Q: What surface does this minibinder cover on its target, a metallo-beta-lactamase domain-containing protein from Pseudomonadota?

Target: MLLEEEGFRVRATPLDHRTPCLGFAIEEGMHINVWKNRLLAMGLQTGPWLKEMKRAVLAGRPDDEPVLAWWKEHGVIHEREVMLGELKAQALQLVQGQKICYVTDVAFHEDNLRRVVELVRGADLLFIESVFLDADVGHAQEKKHLTARQAGTMARAAGARVVIPFHFSPRYAGREAELRAELEAAFGGPVAS

Starting binder: MDDDDDEALRQMLEGLETILEWLERKGDNNRRLVERLVRIVNRLFERASGTPFDWRKIIDALR

The predicted pose of the binder on its target:
Amino acid sequence: MLLEEEGFRVRATPLDHRTPCLGFAIEEGMHINVWKNRLLAMGLQTGPWLKEMKRAVLAGRPDDEPVLAWWKEHGVIHEREVMLGELKAQALQLVQGQKICYVTDVAFHEDNLRRVVELVRGADLLFIESVFLDADVGHAQEKKHLTARQAGTMARAAGARVVIPFHFSPRYAGREAELRAELEAAFGGPVAS
Amino acid sequence: MDDDDDEALRQMLEGLETILEWLERKGDNNRRLVERLVRIVNRLFERASGTPFDWRKIIDALR
């Protein structure tokens, strides 16, 4: 793990290539959107209390826990007690964080497959190299890169939701659609550009 | 900072740039994520070099 902060982390794995390379994952934790119009409809206003309230939700505090909502308006401090569960039901949207992964400069073999799958597991977006067509798999192996079929195989094994291919060899100039189609066939899910 | 750490940072920055460019192309809905990614780059760069990298100038220049 390279970096960890509240609601956010970066993980990495070494990948075997001509030189050691790094695959990485960016993982956003759950976050909370406040529907301001719905908060107002509850007789509450935004204020400093939202930060601590969001922390209580993220910590899994009980729905019957009281929350002291407070704000200052025209020099007057207003306070209202409300249950955490009421806020969650009426004014909050709990949003799962996104996971974005980036994988390039990787040879296709069992150790790298295992490392990529573990790193990428369940990613919302996977950026992965698709350097060669599988018809040129011998060249891909020599250059320690993936074919589009191999990239799709890794993405499928990892359970990625959407794959974004890149790093196409210049030998396929004008034929990028073939690389995307091969990837899509192996992946079995959405391929974006 | 040794050569392996410098290479790892370079690879991360290249990858983050790729992701940022894609997110920017897909529209403003990704502004929150872009801002978070820029913060990651700055912290990684600060860790490796002791001098923060100001991705805000790069993001503004891409507009």

A: Its first two helices cover a largely hydrophobic face of beta strands, with glutamates along one edge. Every structure and effect here is computed by comparing predicted interfaces, and none is measured.

Q: Does the binder mutation M12Y give stronger binding than the start?

A: No, predicted binding weakens. In helix 1, M12 lies against target L2 and F24, while tyrosine keeps only F24. Its rigid ring probably fits this space poorly.

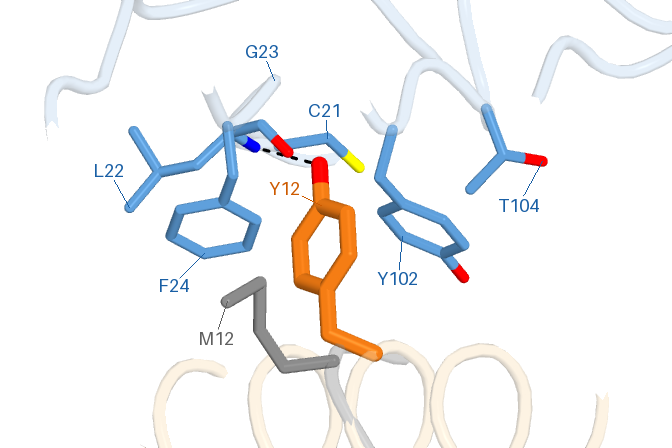
M12Y near target L22 and F24, with the old binder overlaid on the new pose, the old side chain gray, the new orange and target residues blue. Throughout, dashed lines are the polar contacts of just the one model drawn; the description keeps to bonds found in a majority of the models.

Q: Do I19Y and R36H weaken the parent, our best design so far?

A: Yes, greatly, in the prediction. Binder I19 nestles among target F24, I100 and F127, while R36 in helix 2 forms a salt bridge with target E28. The mutant has no reliable placement. Crowding and lost charge pairing are both plausible causes.

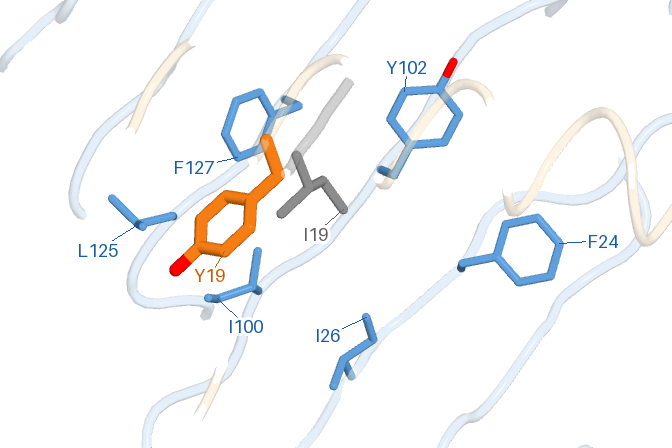
I19Y among target F24, I100 and F127.

Q: Briefly: M12E and binding?

A: It severely impairs predicted binding, leaving the pose uncertain. A carboxylate is probably costly to bury where methionine meets target L2 and F24.

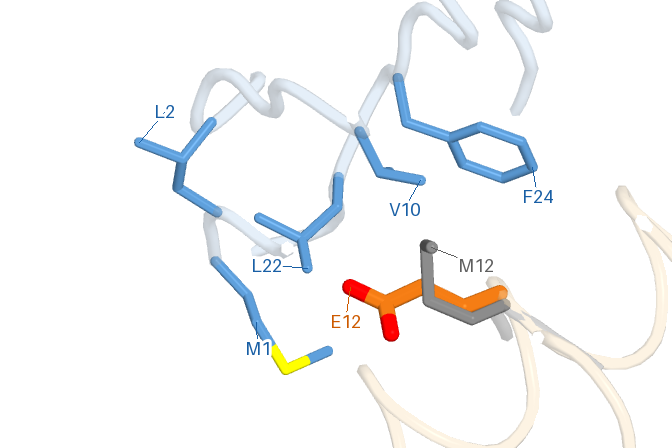
M12E near target L2, V10 and F24.

Q: Does L37M bring stronger binding?

A: No, modelled binding roughly matches the parent's, so leucine stays. Either hydrophobic side chain reaches from helix 2 to target I26.

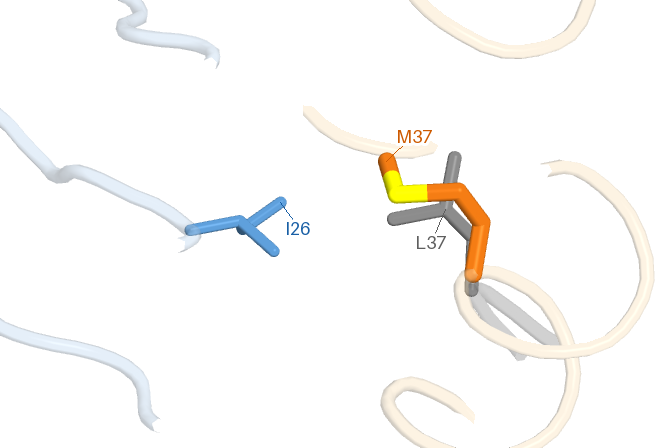
L37M beside target I26.

Q: Do M12Q, L37R and I40V make a weaker binder?

A: Yes, far weaker by prediction, with no dependable pose. The original residues cover target L2, F24, I26, F8 and V10. Adding polarity and charge while shrinking position 40 probably spoils that greasy contact, though no single mutation can be blamed.

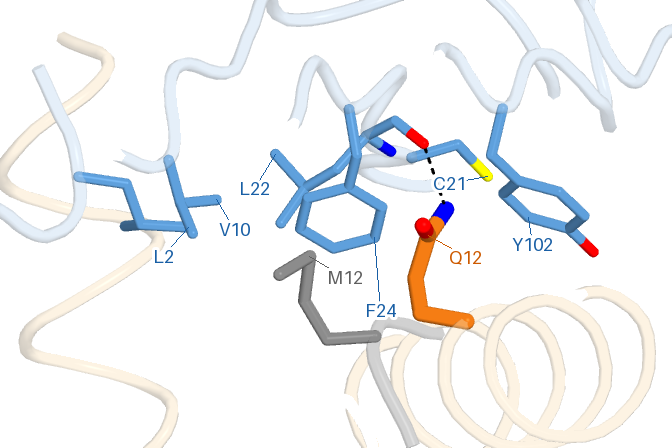
M12Q near target L2, L22 and F24.

Q: What about L16K with I19T?

A: They sharply impair computed binding, and the mutant cannot be placed with confidence. Both parent residues touch target F24 from the middle of helix 1. Charged lysine and small, polar threonine seem ill suited to that hydrophobic centre.

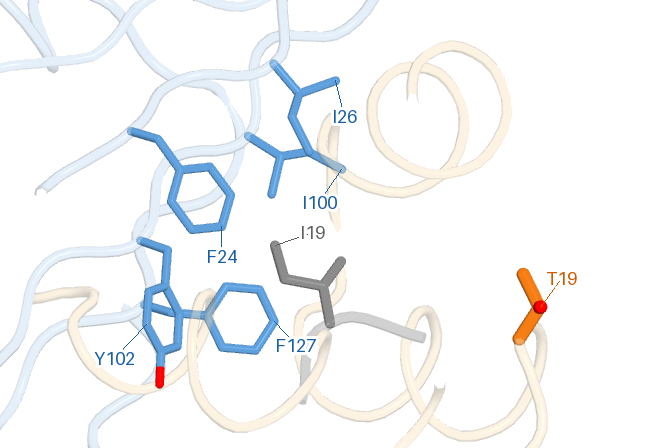
I19T near target F24, I100 and F127, with the mutant overlaid on the earlier pose.

Q: Do A8L and I40F bring stronger binding?

A: Yes, stronger binding is predicted, and this mutant becomes the parent. In helix 1, A8 only grazes target L22, whereas leucine rests against target C21 and L22. In helix 2, F40 keeps target V10 and trades target F8 for L3. Binder N30 also gains a hydrogen bond to target Q98. Larger hydrophobic groups may fill spare room, but their separate contributions are unknown.

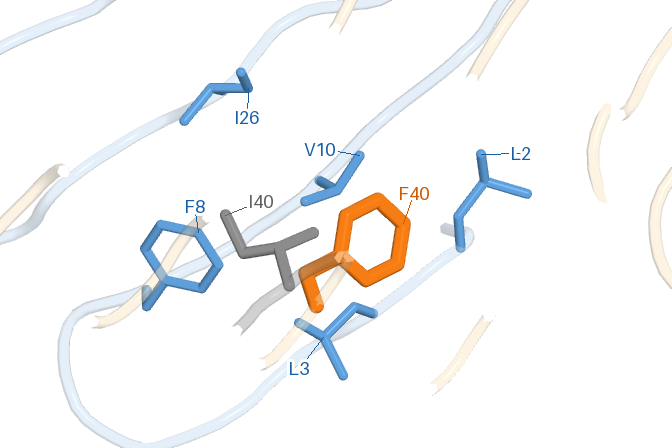
I40F near target L3, F8 and V10.

Q: Does L37I weaken this parent?

A: No, it strengthens modelled binding and is carried forward. Both isomers touch target F8 and I26, so the contacts don't explain the gain.

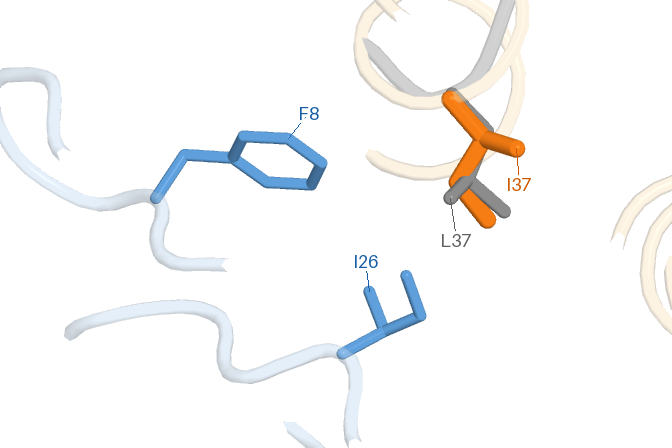
L37I beside target F8 and I26.

Q: Briefly: A61E with L62R?

A: Little predicted effect, and neither is kept. In helix 3, A61 brushes target M1, and L62 meets target A12, T13 and P14. Neither replacement holds a lasting contact. That patch may be dispensable, or a new salt bridge from binder R39 to target E5 may compensate.

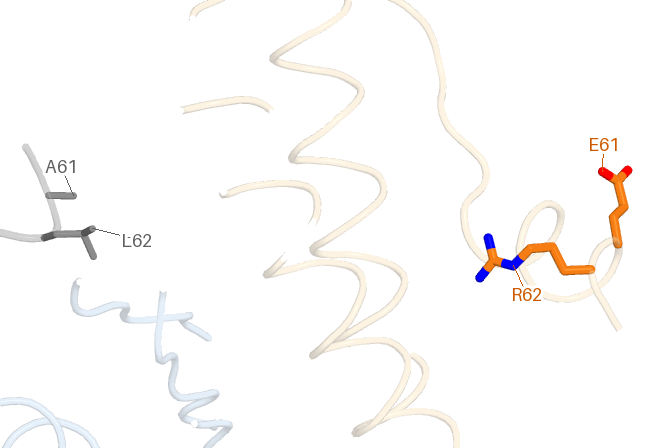
A61E and L62R, with the old binder overlaid on the new pose and no target residue close enough to draw.

Q: Does L33K give stronger binding?

A: No, computed binding weakens. In helix 2, L33 sits against target F8, E28 and Q98, while lysine offers only a hydrogen bond to that glutamine. This apparently fails to repay the lost packing.

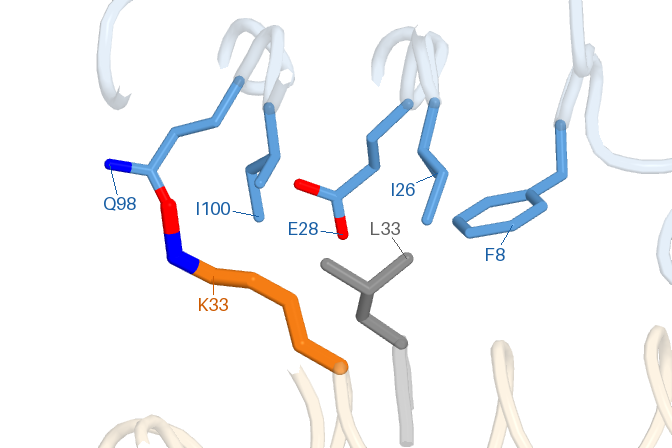
L33K near target F8, E28 and Q98.

Q: Do Q11D and F40V weaken binding?

A: Yes, the mutant is predicted to bind more weakly. In helix 1, Q11 touches target C21 and hydrogen-bonds to the backbone of target L22; the shorter aspartate does neither. Valine keeps target V10 but swaps target L3 for F8. Either change could be responsible.

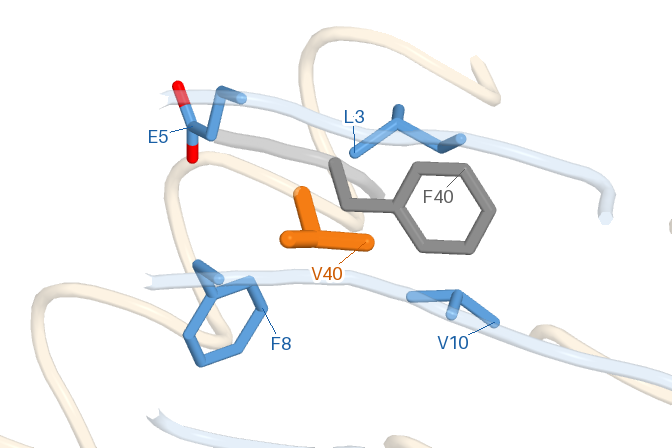
F40V near target L3, F8 and V10.

Q: What do K26H, N30T and R36I do to binding?

A: Little, by prediction, so the parent stays. Binder H26 gains a hydrogen bond to the backbone of target S193, while loop residue T30 loses the one to target Q98. Binder I36 keeps target F8 but gives up arginine's salt bridge to target E5. Gains and losses may cancel.

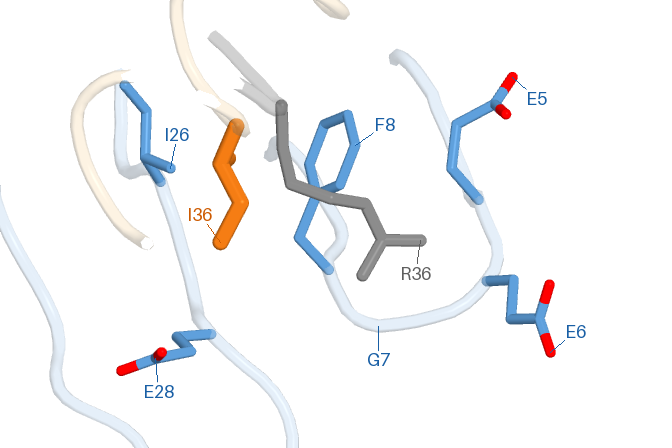
R36I near target E5, F8 and E28.

Q: Do R36W and I37W bring stronger binding?

A: No, modelled binding falls steeply. Binder W36 still touches target F8 but cannot form the salt bridge, and W37 loses target F8 and I26. Two adjacent tryptophans may be too bulky for helix 2 to settle.

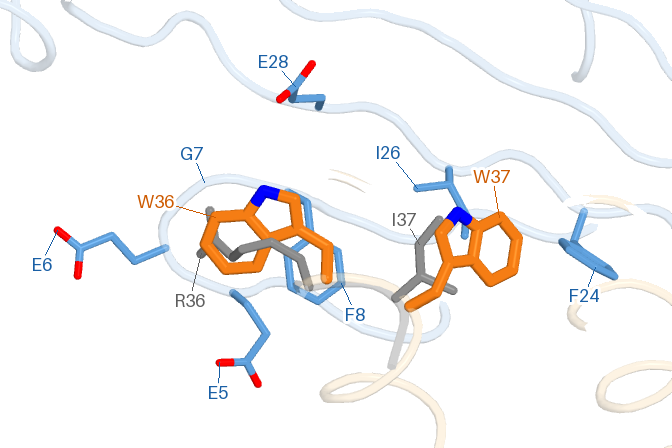
R36W and I37W near target E5, F8 and I26.

Q: Do L23H, I37M and A61V make a weaker binder?

A: Yes, weaker in the prediction. In helix 1, H23 only skims target I100, where leucine makes firm contact. Binder M37 keeps target I26 but loses F8, and binder V61 has no stable partner. Methionine's earlier tie with leucine suggests that giving up isoleucine contributes.

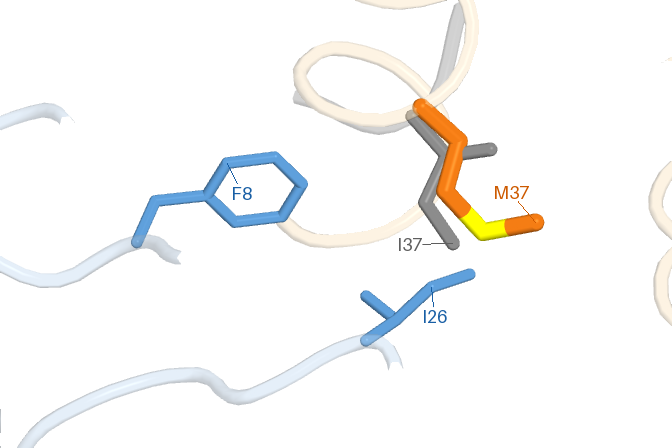
I37M beside target F8 and I26.

Q: Briefly: T18H, D28F and L33I?

A: They improve predicted binding, and all are kept. In helix 1, H18 retains threonine's contacts with target Y102 and F127, adds a hydrogen bond to that tyrosine and reaches target F166. Binder I33 exchanges target F8 for I26 and I100, while loop position 28 has no consistent contact before or after. Positions 18 and 33 look the likelier contributors, though neither is isolated.

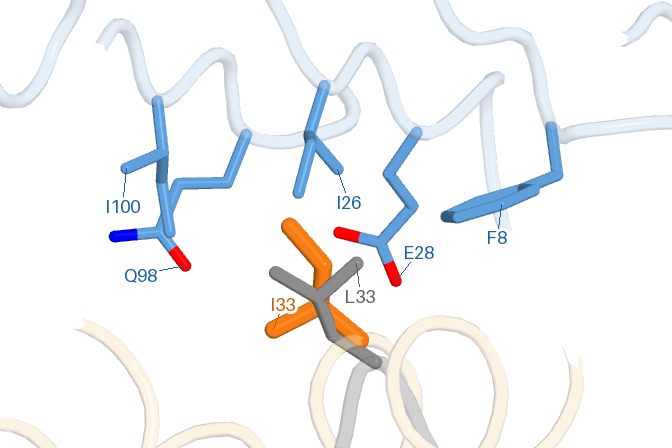
L33I near target I26, Q98 and I100.

Q: Do D4E and M12V give stronger binding?

A: No, expected binding is about level, and the parent stays. Either acid at binder position 4 touches target P20. Valine preserves methionine's contacts with target L2 and F24, suggesting that a smaller nonpolar group suffices.

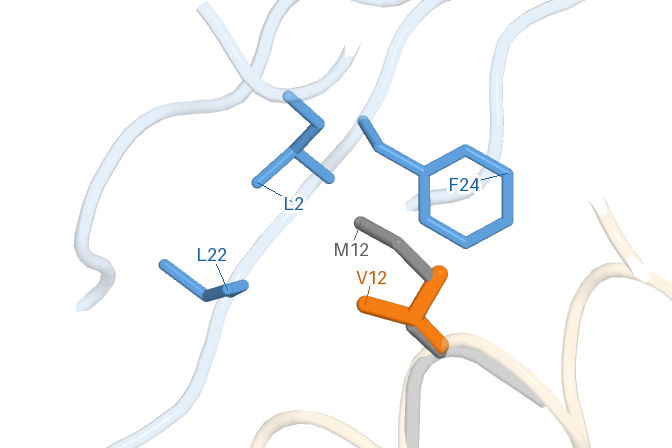
M12V near target L2, L22 and F24.

Q: Which design is best overall?

A: The one carrying A8L, T18H, D28F, L33I, L37I and I40F. It is predicted to bind far better than the start, with a confidently modelled interface.

Its sequence: MDDDDDELLRQMLEGLEHILEWLERKGFNNRRIVERIVRFVNRLFERASGTPFDWRKIIDALR

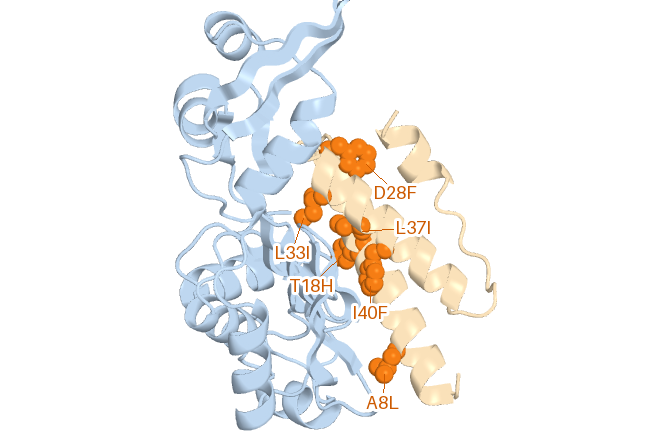
The whole final complex, with the target pale blue, the binder pale orange and side chains that differ from the start as orange spheres.

Q: What does this target want from a binder?

A: The predictions favor a hydrophobic centre. On helix 1, that means methionine or valine at 12, with L16, I19 and W22, together covering target L2, F24, I26, I100 and F127. On helix 2, isoleucine is preferred at 37, against target I26. Binder L8, H18, I33 and F40 are favored too, though each arrives alongside other mutations, and W22 is never varied.

Around that centre, they favor polar partners: binder Q11 for the target backbone, H18 for target Y102, and arginines near target E5, although binder R36 appears replaceable. They disfavor charge or tyrosine at binder position 12 and lysine at 33. Combined mutants also argue against polar residues at 16, 19 and 23, and against arginine or tryptophan at 37.